# Side-chain swaps in a minibinder against a Sneathiella GrlR family protein

The starting design was an 80-residue helical minibinder that met its target, a GrlR family regulatory protein from Sneathiella, through helices 1 and 4. Nothing was tested at the bench: all structures and effects on binding were computed.

Target sequence: MNGLYKAQFQTPFGSGSAVFVLRDGHLRGGNGALYYVGNYRLDGETFSATLKTDRHTHDLTTASVFGMDKLNVTLEGVVNGNTITFDGVANEVPDMQVQGMLERLCD

Starting binder: SIFSDEEKALVKRIAKLARETFGLDPEEFDAFAKAAAGKSITEIFEEAFKIARKAYKAGKLTKSPLRYLQYLKDRYEEAQ

Predicted starting complex, target first:
């Protein structure tokens, strides 16, 4: 599952996208304003991950889909070929559920 | 007023949040949209908070949309 991935995700407040590198149980990614650092595990087809979010660039329009820049997010998902579908929550705003997908772009 | 492309996007996000999460019926949303028309970004936030707080006190809204609106306002103010 090592590779570069496109992420597309949404909450009731909006949608977002990012690019992630998955390598040897480590997650690293970002978009134009936010970055993500964490770890993942595969158990068969089950994907699980924890990651921290923060803002690297201040602008008017890029908003966290959770409504908070500094977060701890827990994800659970299912691997199907080059795609991982997932849902999750931010620990700091647990009533906000995120869902989305990762699509493998390249190694 | 004349908004930048970034400010237009912010206004659209405020409107979408109000439409989809504040629990407004169509008449309430129309009243908000009319009250916000032609206003500054700061005044648009003021109108959105007024409506959101009213809905929250009436039990029609959870705390999360209010917190998200505050988050958007904080980002806007930090950019000024």
């Amino acid at each position: 599952m090592n590779g570069l991935y496109k992420a597309q995700f949404q909450t009731p407040f909006g949608s977002g996208s990012a690019v992630f590198v998955l390598r040897d149980g480590h997650l690293r990614g970002g978009n134009g304003a936010l970055y993500y650092v964490g770890n993942y595990r595969l158990d068969g087809e089950t994907f699980s991950a924890t990651l921290k979010t923060d803002r690297h660039t201040h602008d008017l329009t890029t908003a966290s889909v959770f409504g908070m820049d500094k977060l701890n997010v827990t994800l659970e998902g299912v691997v199907n070929g080059n795609t991982i579908t997932f849902d999750g929550v931010a620990n700091e705003v647990p009533d906000m559920q995120v869902q989305g997908m990762l699509e493998r772009l390249c190694d | 007023s004349i908004f930048s492309d970034e400010e237009k996007a912010l206004v659209k996000r405020i409107a979408k949040l109000a439409r989809e999460t504040f629990g407004l019926d169509p008449e309430e949303f129309d009243a908000f949209a009319k009250a916000a028309a032609g206003k500054s970004i700061t005044e648009i936030f003021e109108e959105a908070f007024k409506i959101a707080r009213k809905a929250y006190k009436a039990g029609k809204l959870t705390k999360s949309p209010l917190r998200y609106l505050q988050y958007l306002k904080d980002r806007y103010e930090e950019a000024q």

Binder L17, T21, S64, P65 and Y68 gathered around target F13, an aromatic loop residue. Binder E6, R13, Y76, E78 and A79 lined the target loop from H58 to T61. Between these patches, binder Y71 lay across target A63, S64, G67, M68 and D69, hydrogen-bonding to R55, D69 and the backbone of S64. Binder S64 also hydrogen-bonded to target D95.

Each trial applied one or more swaps to the binder and was compared with the working design, the best obtained up to that point.

## 1. E6Y + A9V

E6Y + A9V appeared to leave predicted affinity about where it was. In helix 1, binder E6 had rested against target L60 and T61, whereas tyrosine kept only L60. Binder A9 had grazed target T61, and valine made no lasting contact. The added hydrophobic bulk found no new partner, and neither swap was kept.

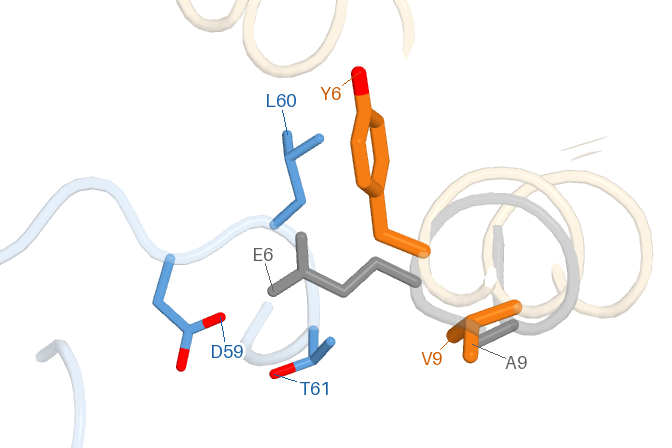
E6Y + A9V near target D59, L60 and T61, with old side chains gray, new ones orange and target residues blue. The close-ups each come from a single predicted structure, whose polar contacts are dashed; the text goes by what most predictions agree on, which may be fewer bonds.

## 2. R75Y + E78H

R75Y + E78H was predicted to be detrimental to binding. In helix 4, binder R75 had sat against the like-charged target R55, and binder E78 against target H58. Removing that repulsion might have been expected to help, but the variant could not be placed reliably on the target, leaving the loss unexplained. The pair was discarded.

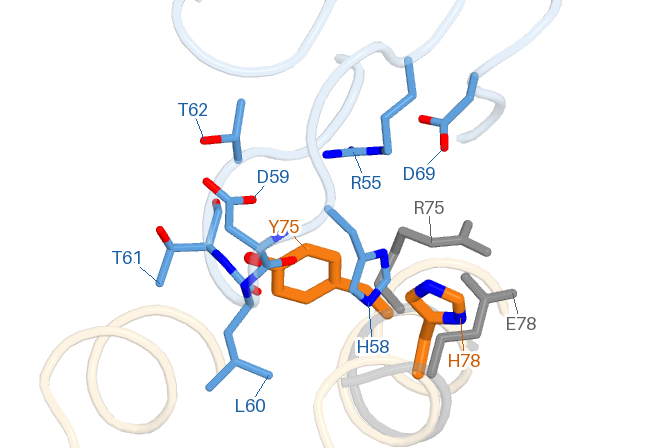
R75Y + E78H laid onto the earlier pose, near target R55, H58 and D59.

## 3. R67Y + E78D

With R67Y + E78D installed, the design was modelled as an inferior binder and was dropped. Binder R67, in helix 4, had leaned on target V93. A stiff ring might fit there less easily than a flexible chain, or the shorter D78 might fall short of target H58. Without a dependable model of the complex, both remained conjecture.

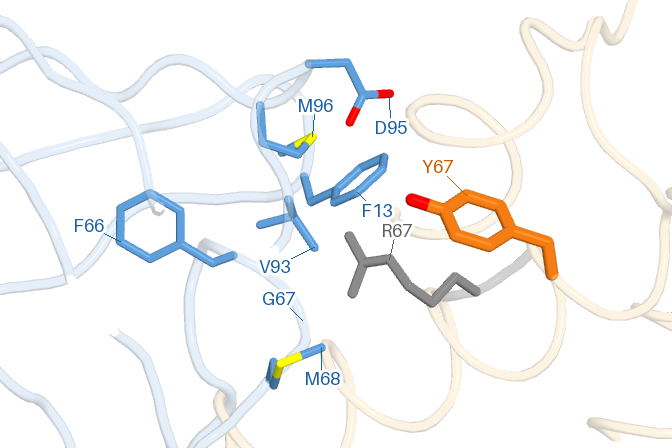
R67Y laid onto the earlier pose, near target F13, V93 and M96.

## 4. L17D + Q80W

The binder with L17D + Q80W underperformed the working design in the prediction and was rejected. Its position on the target was unresolved. Binder L17 had covered target F13 from helix 1, while the terminal Q80 had no regular partner. A carboxylate is costly to bury against an aromatic ring, making L17D the likelier cause, though it was not tested alone.

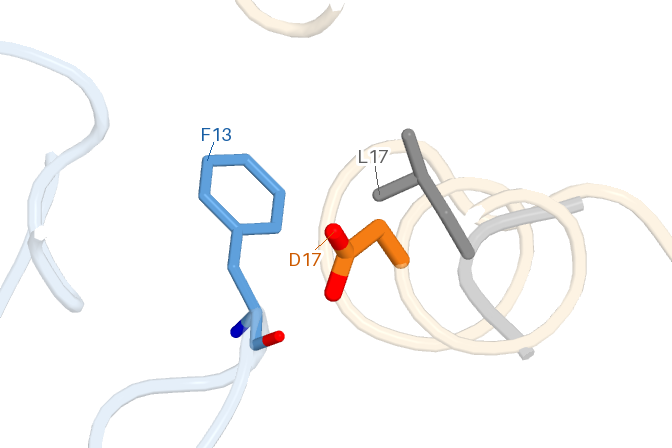
L17D laid onto the earlier pose, beside target F13.

## 5. Y68L + Y71H

After Y68L + Y71H, the binder was expected to hold the target more loosely, and no clear binding arrangement emerged. Binder Y68 had contacted target F13, F66 and G67, and Y71 had bridged target R55 and D69. Leucine lacks the flat ring and histidine lacks tyrosine's reach, so either could have undermined the centre of the interface. Both tyrosines stayed.

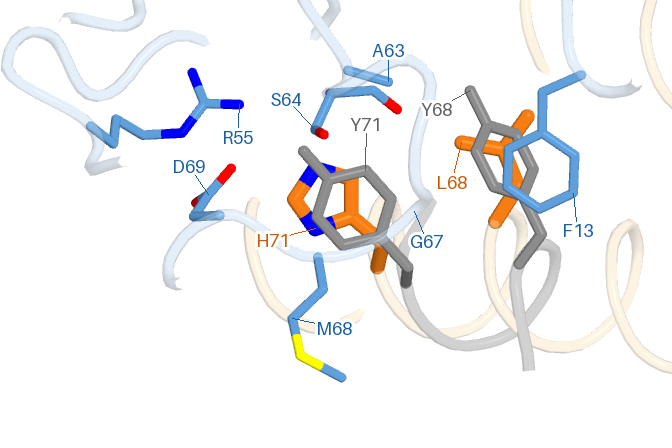
Y68L + Y71H with target F13, R55, G67 and D69.

## 6. R75L

R75L appeared to lower predicted affinity and was not adopted. Leucine removed the binder's positive charge next to target R55, but the resulting complex was too uncertain to interpret. In this background, relieving the apparent repulsion was not enough.

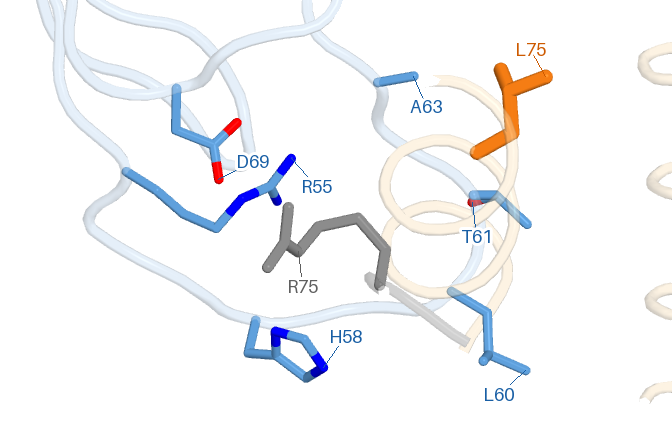
R75L laid onto the earlier pose, near target R55, L60 and A63.

## 7. Y68F

Applied to this binder, Y68F was predicted to harm binding and was set aside. It kept the ring that had faced target F13, F66 and G67 and removed only the hydroxyl, yet no trustworthy placement resulted. The hydroxyl therefore seemed to matter, although it had shown no hydrogen bond to the target that would explain why.

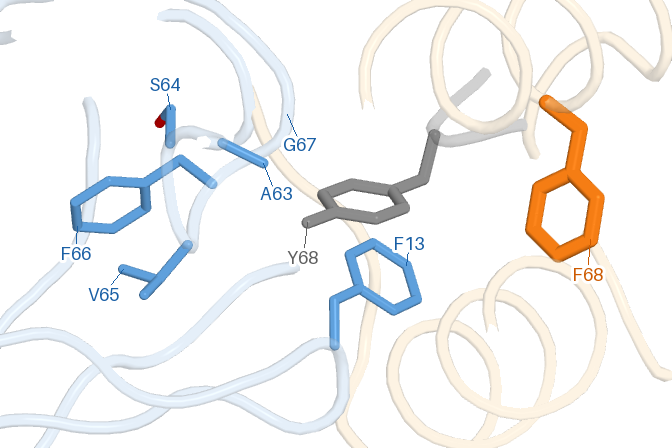
Y68F laid onto the earlier pose, near target F13, F66 and G67.

## 8. R67K

With R67K installed, the design was computed to be a poorer binder and was not kept. Lysine preserved the charge of the arginine that had touched target V93, so charge alone did not suffice here. The variant's docking was uncertain, and the contacts offered no further explanation.

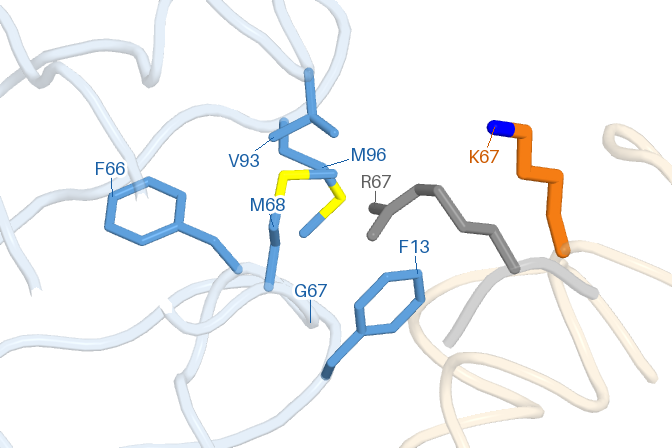
R67K laid onto the earlier pose, near target F66, V93 and M96.

## 9. P65I + R67K + E78Y

The binder with P65I + R67K + E78Y roughly matched the working design in predicted binding. Binder I65 kept proline's contact with target F13, and Y78 stayed against target H58, but K67 left target V93. Binder T21 and S64 lost target F13, and binder E6 approached the like-charged target D59. The accompanying swaps apparently offset the cost of R67K, but none was carried forward.

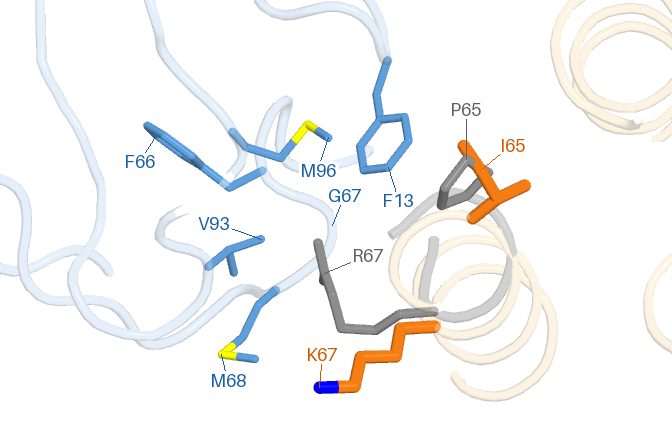
P65I and R67K near target F13, V93 and M96.

## 10. R13K + L17A + A79S

After R13K + L17A + A79S, the binder was predicted to grip the target more tightly, and it became the working design. Binder K13 retained arginine's hydrogen bond to the target T61 backbone and also reached target A63. The smaller A17 only brushed target F13, as S79 did target L60.

Elsewhere, binder K16 met target F13, binder T21 met target P12, and binder T62 hydrogen-bonded to target D95, while binder S64 left F13. Trimming position 17 may have let the binder settle differently, but no swap was isolated.

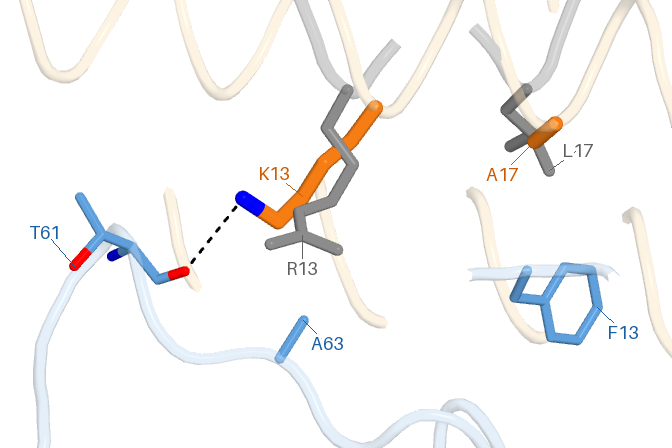
R13K and L17A with target F13, T61 and A63.

## 11. A36I + S64T

A36I + S64T appeared to raise predicted affinity, and both were kept. Binder position 36, in helix 2, stayed clear of the target. In helix 4, binder S64 had bonded to target D95 and touched M96; threonine kept the bond and lay against F13 and V93 instead. Binder A17 closed on target F13, while binder T21 left target P12. Threonine's extra methyl plausibly suited this hydrophobic patch, though A36I could have helped through the fold.

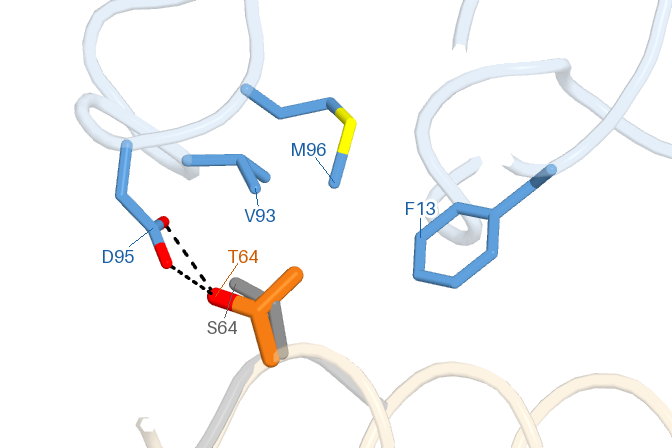
S64T among target F13, V93, D95 and M96.

## 12. E6D + E78R

E6D + E78R was predicted to be neutral for binding and was not retained. Binder D6 contacted target L60 and T61 as glutamate had, and R78 skimmed target H58 as lightly as E78. Binder T64 gained some contact with target D95. The tolerated charge reversal suggested that position 78 contributed little at this stage.

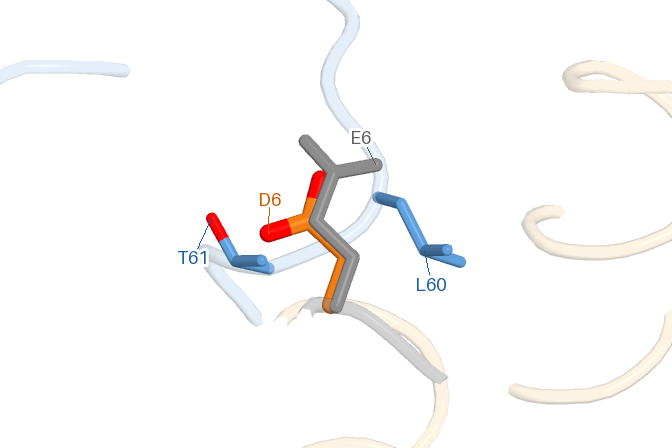
E6D beside target L60 and T61.

## 13. R75L

With R75L installed, the design was modelled as a superior binder and became the working design. Binder R75 had by now formed a salt bridge and a backbone hydrogen bond with target D59, but still crowded target R55. Leucine gave these up for nonpolar contact with target A63. The same swap had lowered predicted binding in trial 6, so shedding the repulsion presumably paid only once the intervening swaps had seated the binder differently.

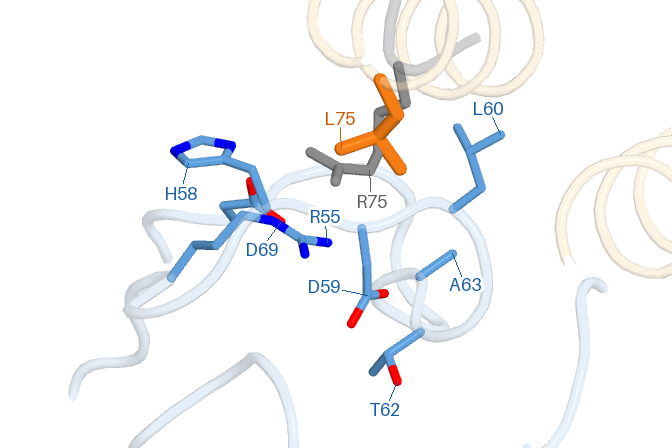
R75L near target R55, D59 and A63.

## 14. E7P + E78D

The binder with E7P + E78D fell short of the working design in predicted binding and was discarded. Binder P7 lost glutamate's faint contact with target L60, D78 remained marginal at target H58, and binder E6 drew near the like-charged target D59. Proline may have disturbed the start of helix 1, but E78D had also featured in the loss in trial 3 and could not be excluded.

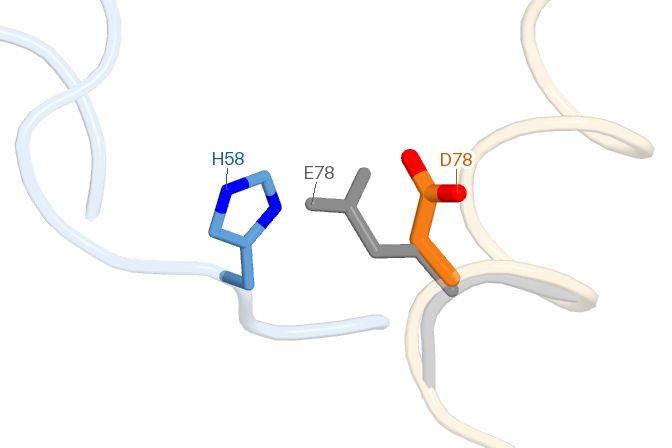
E78D beside target H58.

## 15. K13R + E20N

After K13R + E20N, the binder was expected to hold the target more firmly, and both swaps were carried forward. The restored binder R13 hydrogen-bonded to the backbone of target L60 as well as T61, and still touched A63. Binder E20 had only grazed target P12, whereas asparagine rested on it and bonded to its backbone. Both side chains can donate hydrogen bonds to exposed loop carbonyls, which glutamate cannot, and either or both could have supplied the gain.

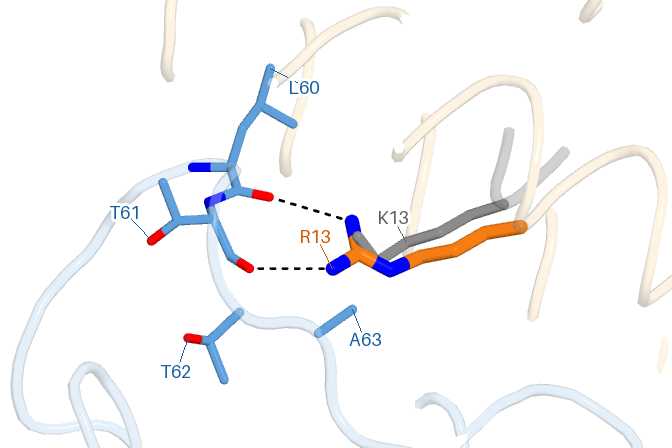
K13R with target L60, T61, T62 and A63.

## 16. L10V + T21A + E78A

L10V + T21A + E78A appeared to reduce predicted affinity and was rejected. Binder V10 engaged target L60 more fully than leucine had, and A21 still touched target F13. Binder E78, however, had been hydrogen-bonding to target H58, and alanine lost that contact entirely. This was the most visible cost, although the helix 1 swaps may have shared responsibility.

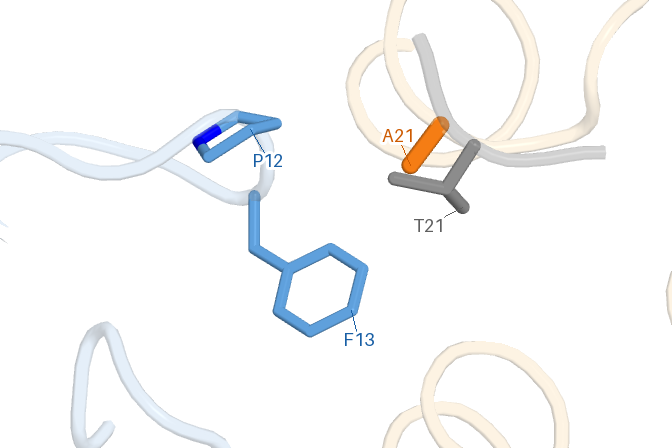
T21A near target P12 and F13.

## 17. K16T + L61I

K16T + L61I was predicted to be severely detrimental, and the pair was dropped. Binder K16 had stretched along target F13 and G14, a reach that threonine lacks. Binder L61, in the loop before helix 4, had made no consistent target contact. The variant could not be positioned with confidence, so the contacts did not identify the cause.

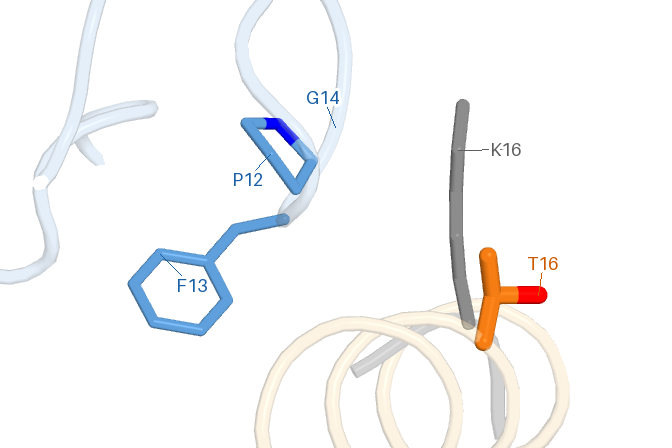
K16T laid onto the earlier pose, near target P12, F13 and G14.

## 18. K16T + T21A

With K16T + T21A installed, the design was computed to be a roughly equivalent binder, and neither swap was kept. Binder T16 only brushed target P12, F13 and G14, while A21 maintained contact with F13. Binder E78 left target H58, and binder E6 neared the like-charged target D59. Since K16T was tolerated here, the previous trial's large loss probably involved L61I, perhaps through the shape of the binder loop.

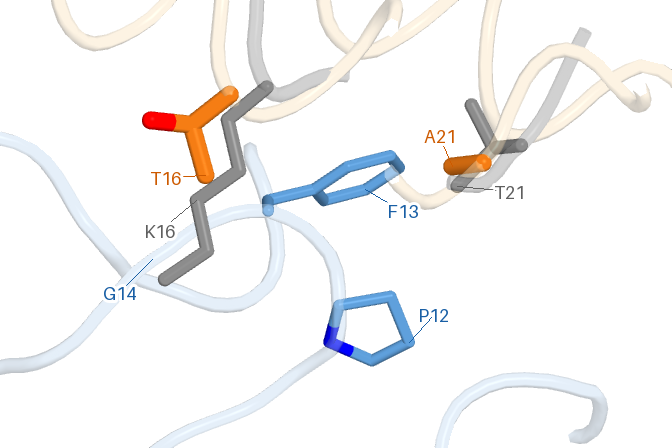
K16T + T21A beside target P12, F13 and G14.

## 19. A15I

The binder with A15I approximately matched the working design in the prediction, and alanine stayed. Neither side chain at this helix 1 position engaged the target, consistent with the added bulk making little difference.

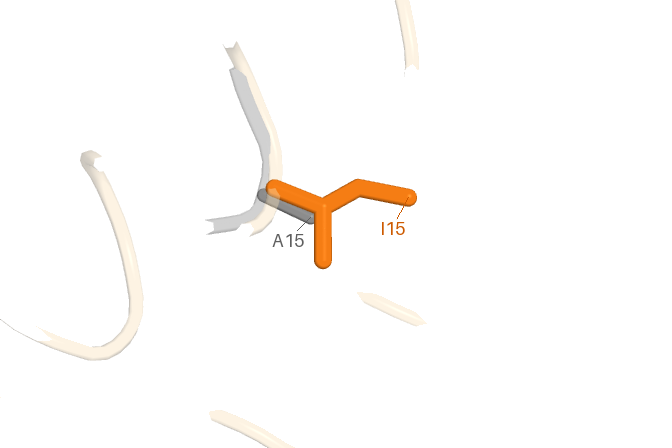
A15I, with no target residue close enough to be drawn.

## The final design and what the target wants

The best design came from trial 15. It differed from the start by L17A + E20N + A36I + S64T + R75L + A79S and was predicted to bind far better, with a confidently modelled interface.

Final binder: SIFSDEEKALVKRIAKAARNTFGLDPEEFDAFAKAIAGKSITEIFEEAFKIARKAYKAGKLTKTPLRYLQYLKDLYEESQ

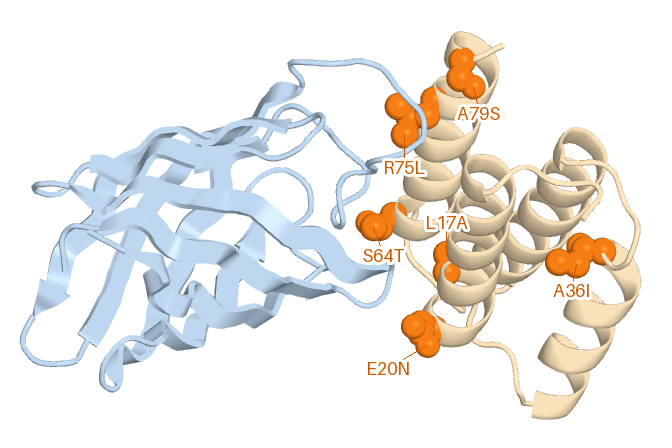
The final complex, with the target pale blue, the binder pale orange and side chains that differ from the start as orange spheres.

The predictions favored a close, largely nonpolar surround for target F13, built from binder A17, T21, T64, Y68 and the chain of K16, although positions 16 and 21 tolerated smaller residues. Binder position 68 preferred tyrosine even to phenylalanine. At binder position 64, threonine combined a methyl for target F13 and V93 with a hydroxyl for D95, which binder T62 also bonded. Binder Y71 offered a broad ring and hydrogen bonds to target R55, D69 and the S64 backbone.

The favored design also addressed the target's loop backbones with hydrogen-bond donors: binder R13 for target L60 and T61, and binder N20 for target P12. Binder E6, Y76 and S79 flanked target L60, and binder E78 bonded to target H58. At binder position 75, leucine against target A63 was favored over arginine beside target R55, but only in the later background.

The predictions discouraged replacing the central tyrosines or changing R67 alone. Less certainly, because these swaps came in combinations, they argued against an acid facing target F13, proline at binder position 7, a shortened side chain at 78 and isoleucine at 61. Added bulk at binder positions 6, 9 and 15 brought no predicted benefit.